The target is a winged helix-turn-helix transcriptional regulator from a Nanoarchaeota archaeon, or possibly one domain of it: MESEELIGYIYSSSLRRDVIKFLEKNTRARPIEIAKSIGKYQSHISNVLIAFEKEGLVKCITPQKRTWRVYTLTEVGKNVSKRL

The starting design is a minibinder of 82 residues: QKTLKERIDELEAAFNRAEEIEAESGHGTPEAVEAFNEATELAEELAEIIEENFSEETLEKIFEGGYDDENYGRKIIKYFNQ

This is the structural model for those sequences.
Amino acid sequence: MESEELIGYIYSSSLRRDVIKFLEKNTRARPIEIAKSIGKYQSHISNVLIAFEKEGLVKCITPQKRTWRVYTLTEVGKNVSKRL
Amino acid sequence: QKTLKERIDELEAAFNRAEEIEAESGHGTPEAVEAFNEATELAEELAEIIEENFSEETLEKIFEGGYDDENYGRKIIKYFNQ
């Protein structure tokens, strides 16, 4: 997905915007930490992060863990977040 | 110091309470969301302990490869209660 499409994709959903902004302000986070901060079900946050990972906006920095996965913005994700 | 069984029992109780709150207040309400997220936080703590204390073979049985799955807390309960 091109960066203009990614911006539109994120901007169209308040949940997607909130997750991106959280990771912009908090360098790394687990899904539950984001869920508690935003006030949404952890499962909804996990689904957003999985979709973001597929689009290259975030990455899991603990891929060897079965649980307790930590996410951070990629360079693409950081560039997109600045334009929101 | 809590035993593994005590932690599993607490997690099961937390999910049961969260389901009860959701049934009473509705899906997506702040009360229901908070209750499920508290149960999930307990599951995160327990999963870390389990991951540190069991063989890879056992971890595969507990989590069935699906630890990004929102269900892993219930997978823990299922495994240890059977």

The binder's second helix lies across two neighbouring patches of the target. One offers Ile32, Tyr41 and Gln42, and the other is a loop running from Lys65 through Arg66, Thr67 and Trp68 to Arg69. The target's Arg30 and Lys36 add further positive charge. All structures and binding effects here are model predictions, and experiments might show something different.

Trial 1 makes the swaps Glu44→Asn + Tyr72→Arg. The binder's Glu44, in helix 2, pairs with target Arg30 and touches Ile32, while its Tyr72, in helix 4, rests against target Thr67. The variant is predicted to bind more tightly and becomes the best design so far. Asn44 hydrogen bonds to target Gln42, and Arg72 keeps the Thr67 contact while adding a bond to its backbone. Either new bond could be responsible.

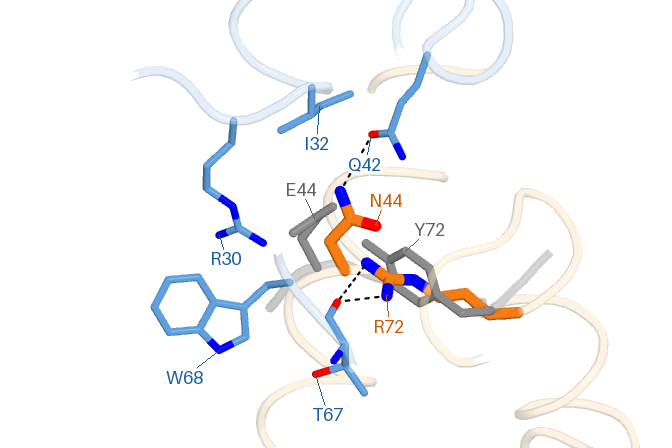
Glu44→Asn + Tyr72→Arg, with old side chains in gray, new ones in orange and target residues, including Arg30, Gln42 and Thr67, in blue. These views use one predicted model apiece and draw its polar contacts as dashes; the text follows the consensus of the predictions, so the two can differ.

Trial 2, Glu41→Asp, shortens a helix 2 residue that forms a salt bridge with target Lys36. Predicted binding is about the same, so Glu41 stays. Aspartate makes the same bridge, suggesting that either length can deliver the charge.

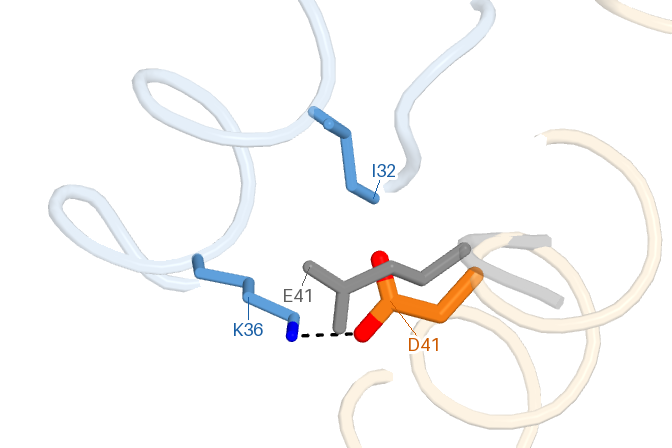
Glu41→Asp beside target Ile32 and Lys36.

Trial 3 alters helix 3 with Leu59→Ile + Phe63→Met. The leucine grazes target Arg66, and the phenylalanine lies against Thr67. The modelled interaction gets far weaker, and both swaps are dropped. No reliable bound arrangement emerges, so contacts cannot explain the loss.

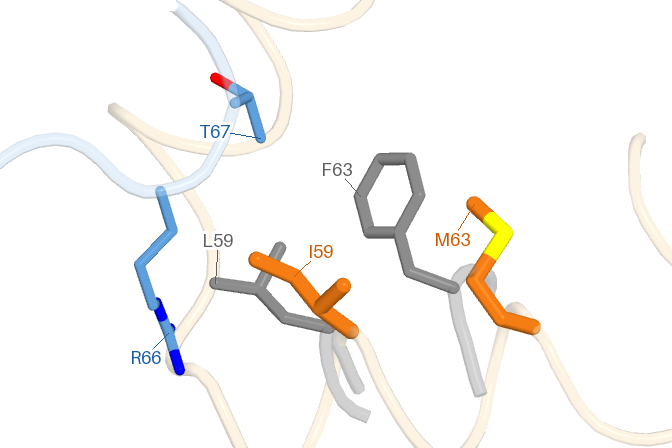
Leu59→Ile + Phe63→Met laid onto the earlier design's pose, near target Arg66 and Thr67.

Trial 4, Asn44→Glu, restores the original residue where asparagine bonds to target Gln42. This is predicted to strengthen binding and is kept. Glutamate regains its salt bridge with target Arg30 and leans on Trp68, probably a better bargain than the neutral hydrogen bond. Tyr72→Arg is now the only difference from the start, so it earns the credit for the earlier gain.

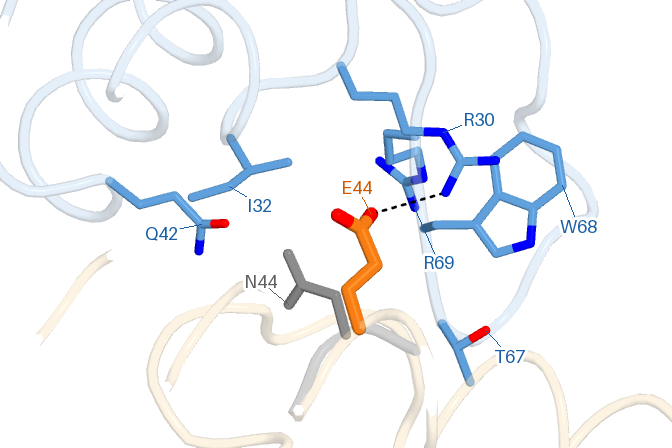
Asn44→Glu among target Arg30, Gln42 and Trp68.

Trial 5 combines Val33→Asp + Arg72→Leu. The valine, in helix 2, nestles against target Gly39, Lys40 and Tyr41, and the arginine bonds to the backbone of Thr67. Far inferior by the score, the pair is discarded. The binder cannot be placed with confidence. Burying a charge and removing a hydrogen bond donor are both plausible costs.

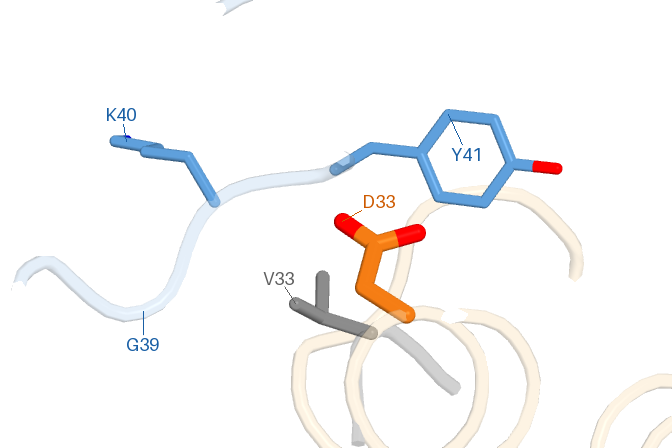
Val33→Asp with target Gly39, Lys40 and Tyr41.

Trial 6, Tyr67→Thr, changes the binder loop between helices 3 and 4. The tyrosine spreads across the target loop from Arg66 to Arg69, and its backbone bonds to that of Arg66. The variant is predicted to bind more weakly and is set aside. The new threonine only brushes target Arg66 and Arg69, and is probably too small to cover the surface the ring does.

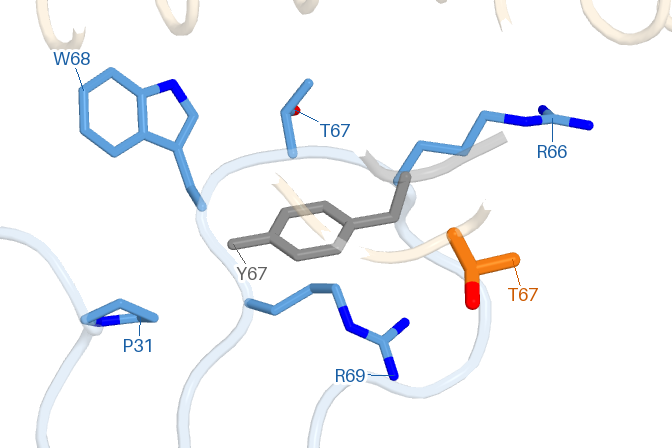
Binder Tyr67→Thr facing target Pro31 and the loop from Arg66 to Arg69.

Trial 7, Val33→Ile, adds a carbon to the side chain lying on target Gly39, Lys40 and Tyr41. The modelled interaction hardly changes, and valine remains. Isoleucine touches the same residues, so the spot seems to tolerate extra bulk without rewarding it.

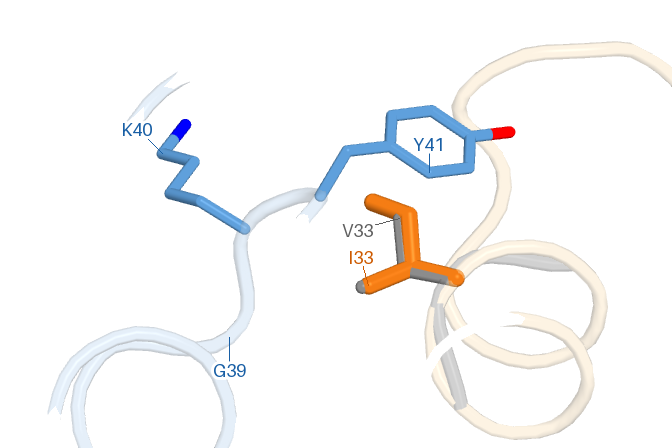
Val33→Ile next to target Gly39, Lys40 and Tyr41.

Trial 8, Tyr67→Arg, puts a long, charged side chain in place of the ring that covers the target loop. The swap is predicted to weaken binding and is not kept. Arginine finds a salt bridge with target Glu53, but along the loop it touches only Arg69. Lost packing and repulsion between the arginines likely outweigh the bridge.

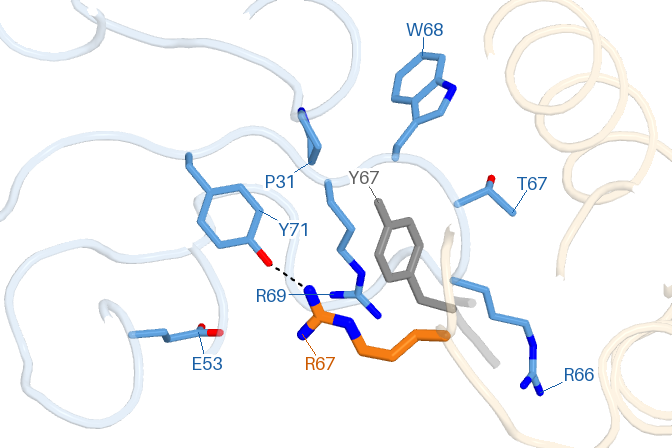
Tyr67→Arg with target Glu53, Trp68 and Arg69.

Trial 9 is Glu51→Asp in helix 2. The glutamate lies against target Arg66 and Thr67, hydrogen bonding to both. The two designs are about level by the score, so Glu51 stays. Aspartate retains only the packing against Thr67, but a new bond between binder Glu48 and target Trp68 may compensate.

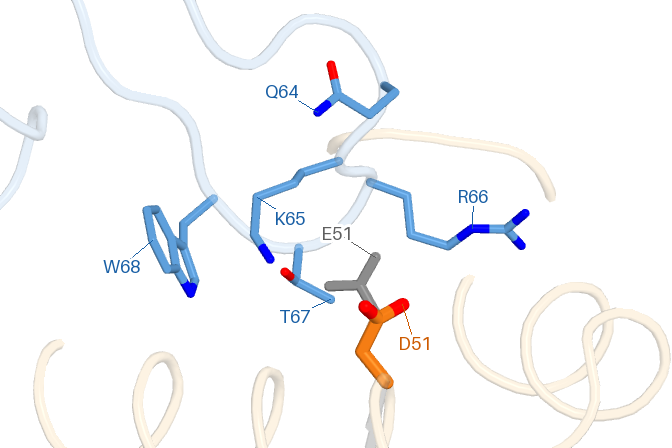
Glu51→Asp alongside target Arg66, Thr67 and Trp68.

Trial 10 pairs Ala47→Asn + Tyr67→Lys. The alanine, in helix 2, sits against target Thr67, part of the loop the tyrosine covers. The variant is predicted to bind much more weakly and is dropped. Asn47 scarcely reaches target Thr67, and Lys67 only skims target Arg69. Losing the ring probably hurts again, though asparagine may also fit poorly in alanine's place.

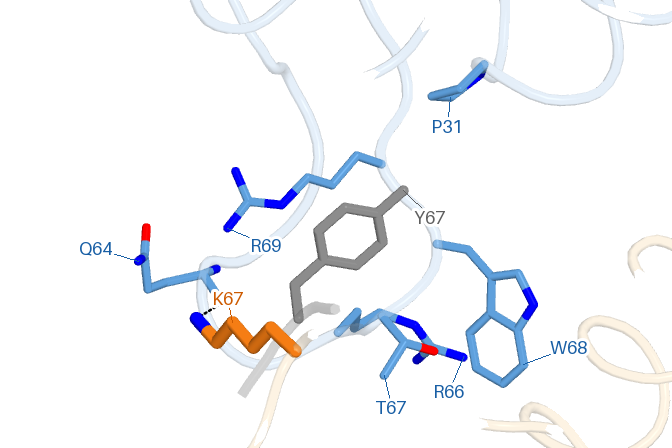
Tyr67→Lys near the target loop from Arg66 to Arg69.

Trial 11, Glu41→Val + Arg72→Met, replaces two charged residues with hydrophobic ones. The glutamate touches target Ile32 and pairs with Lys36, and the arginine bonds to the Thr67 backbone. The modelled interaction gets much weaker, so neither swap survives. Valine keeps only the Ile32 contact, and methionine has no lasting partner. Either missing polar link could account for the drop.

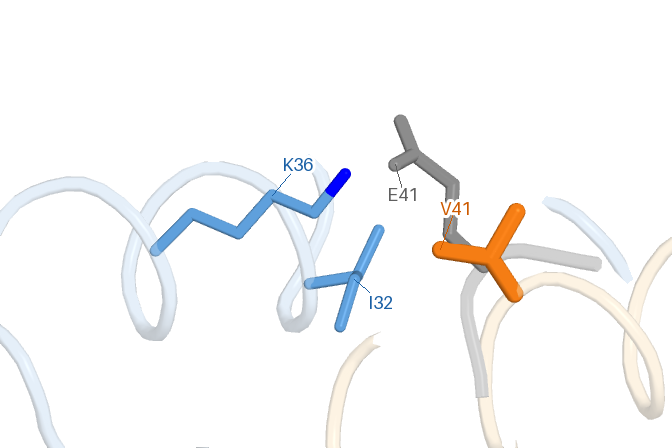
Glu41→Val beside target Ile32 and Lys36.

Trial 12 is Asn37→Ser in helix 2. The asparagine rests on target Ile32 and hydrogen bonds to the backbone of Lys40 and Gln42. This lone swap is predicted to weaken binding sharply and is rejected. Serine merely grazes target Ile32 and Lys36, and the binder's bridges to Arg30 vanish too. It seems too short to reach the backbone, a link that may hold the whole helix in position.

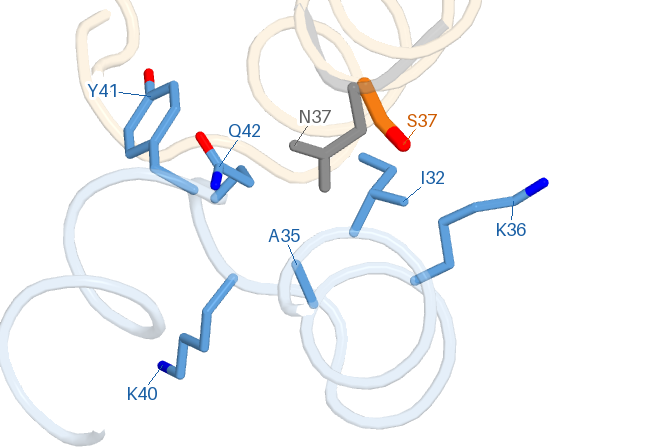
Asn37→Ser among target Ile32, Lys36, Lys40 and Gln42.

Trial 13 brings Glu60→Asp + Arg72→Asp. The glutamate, in helix 3, pairs with target Arg66, while the arginine holds the Thr67 backbone. The result is far inferior by the score and is discarded. Asp60 preserves the bridge, whereas Asp72 makes only faint contact with target Thr67. That points to position 72, although the swaps are not tested separately.

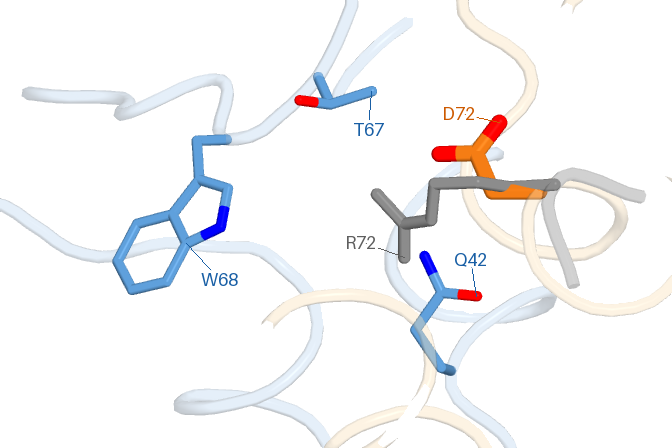
Arg72→Asp with target Gln42, Thr67 and Trp68.

Trial 14 makes Glu22→Lys + Glu48→Asp. In helix 1, Glu22 hydrogen bonds to target Tyr41, and in helix 2, Glu48 pairs with target Arg30 and touches Trp68. The variant is predicted to bind far more weakly, and both glutamates stay. Lys22 loses the bond, while Asp48 keeps its partners and adds a bond to Trp68. Extra positive charge near a basic site may be the problem, but the contacts do not settle it.

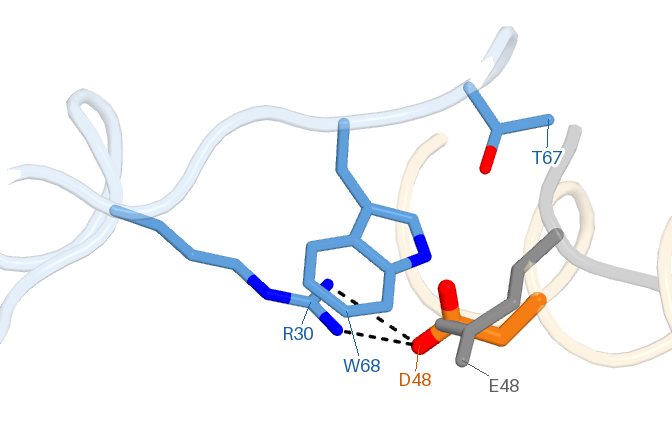
Glu48→Asp near target Arg30, Thr67 and Trp68.

Trial 15, Asp69→Lys + Glu70→Asp, alters neighbours in the binder loop. Asp69 hydrogen bonds to target Gln42 and Ser46, and Glu70 lightly touches target Gln42 and Ser43. The modelled interaction gets weaker, and the pair is dropped. Asp70 takes over bonding to Gln42 and Ser46, while Lys69 finds no stable contact. The handover may shift the loop, since binder Tyr67 also loses part of its hold.

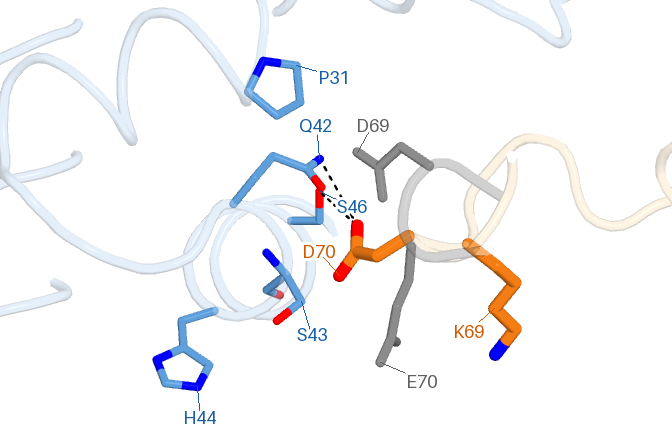
Asp69→Lys + Glu70→Asp facing target Gln42, Ser43 and Ser46.

Trial 16 combines Ser25→Phe + Ala32→Ser. The serine, in helix 1, has no consistent contact with the target, and the alanine, in helix 2, just brushes target Tyr41. The variant is superior by the score and becomes the best design so far. Phe25 still has no regular partner, and Ser32 still only brushes Tyr41. Elsewhere, binder Glu51 gains contacts with the target loop while binder Glu22 and Tyr67 lose some, leaving the gain unexplained.

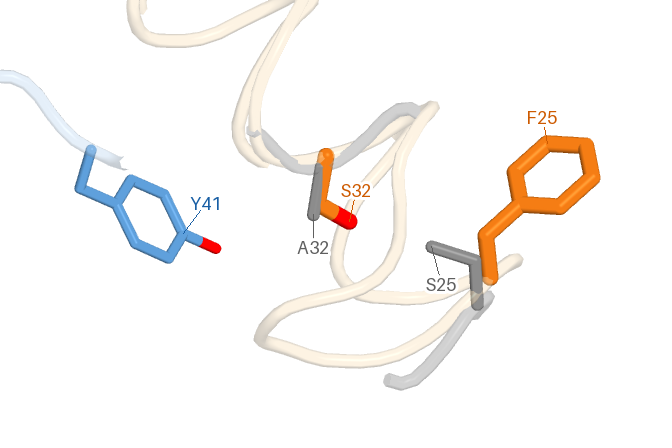
Ser25→Phe + Ala32→Ser with target Tyr41.

Trial 17 makes Tyr67→Thr + Asp69→Asn in the binder loop. The tyrosine now covers target Thr67, Trp68 and Arg69, and the aspartate touches Gln42 and bonds to Ser46. Together the swaps are predicted to weaken binding greatly and are discarded. The new threonine keeps no dependable contact, and the asparagine only skims target Gln42 and Thr67. The loop probably loses its grip on both patches at once.

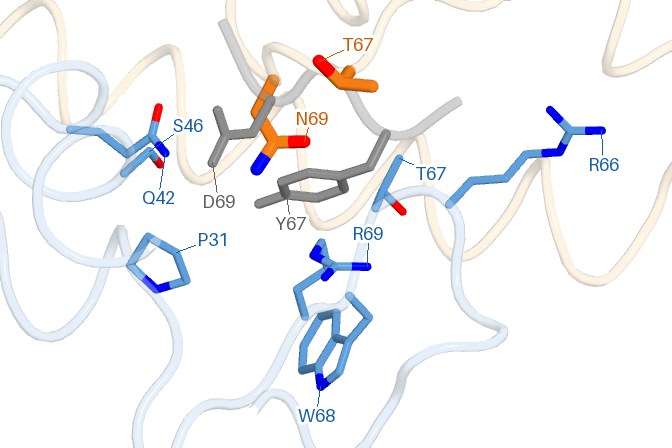
Tyr67→Thr + Asp69→Asn with target Gln42, Ser46 and the loop from Arg66 to Arg69.

Trial 18 is Thr40→Asp + Asp69→Asn. In helix 2, Thr40 sits against target Ile32 and Gln42, while Asp69 meets target Gln42 and Ser46. The modelled interaction gets far weaker, and neither swap is kept. Asp40 hardly reaches Gln42, and Asn69 only grazes Ser46. A charge beside hydrophobic Ile32 and the lost hydrogen bond could each contribute.

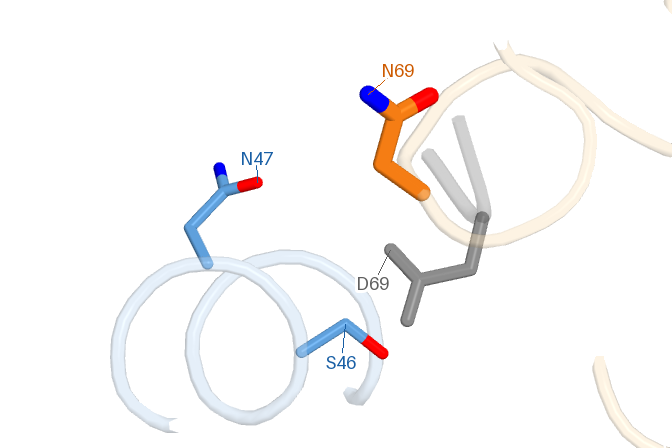
Asp69→Asn near target Ser46 and Asn47, with the old binder laid onto the new pose.

The best design overall comes from trial 16, carries Ser25→Phe + Ala32→Ser + Tyr72→Arg, and is predicted to bind far more tightly than the start, with a confidently modelled interface: QKTLKERIDELEAAFNRAEEIEAEFGHGTPESVEAFNEATELAEELAEIIEENFSEETLEKIFEGGYDDENRGRKIIKYFNQ

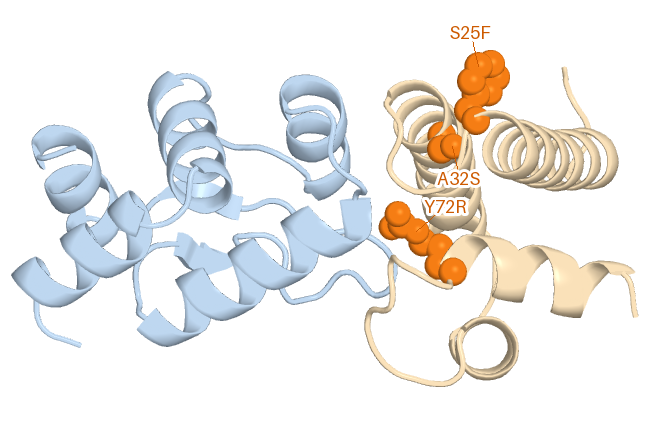
The final complex, with the target in pale blue, the binder in pale orange and the side chains that differ from the start as orange spheres.

Against this target, the predictions favor a binder whose second helix presents acidic side chains to the site's positive charges. Binder Glu44 and Glu48 meet target Arg30, and binder Glu41 meets target Lys36. Glutamate beats asparagine at position 44, while aspartate serves about as well as glutamate at 41 and 51. The predictions also favor side chains that can hydrogen bond to the target's backbone, above all Asn37 and Arg72.

For packing, they favor a branched hydrophobic residue at binder position 33, against target Tyr41, and tyrosine's broad ring at binder position 67, across the target loop. The binder's Thr40, Ala47, Leu59, Phe63 and Asp69 look worth keeping, as does the combination of Phe25 and Ser32, though that evidence comes only from paired swaps. The changes the predictions discourage are shortening Asn37, trading Tyr67 for something small or positive and, less certainly, replacing Arg72, adding lysine near this basic site or placing a charge at packing positions 33 and 40.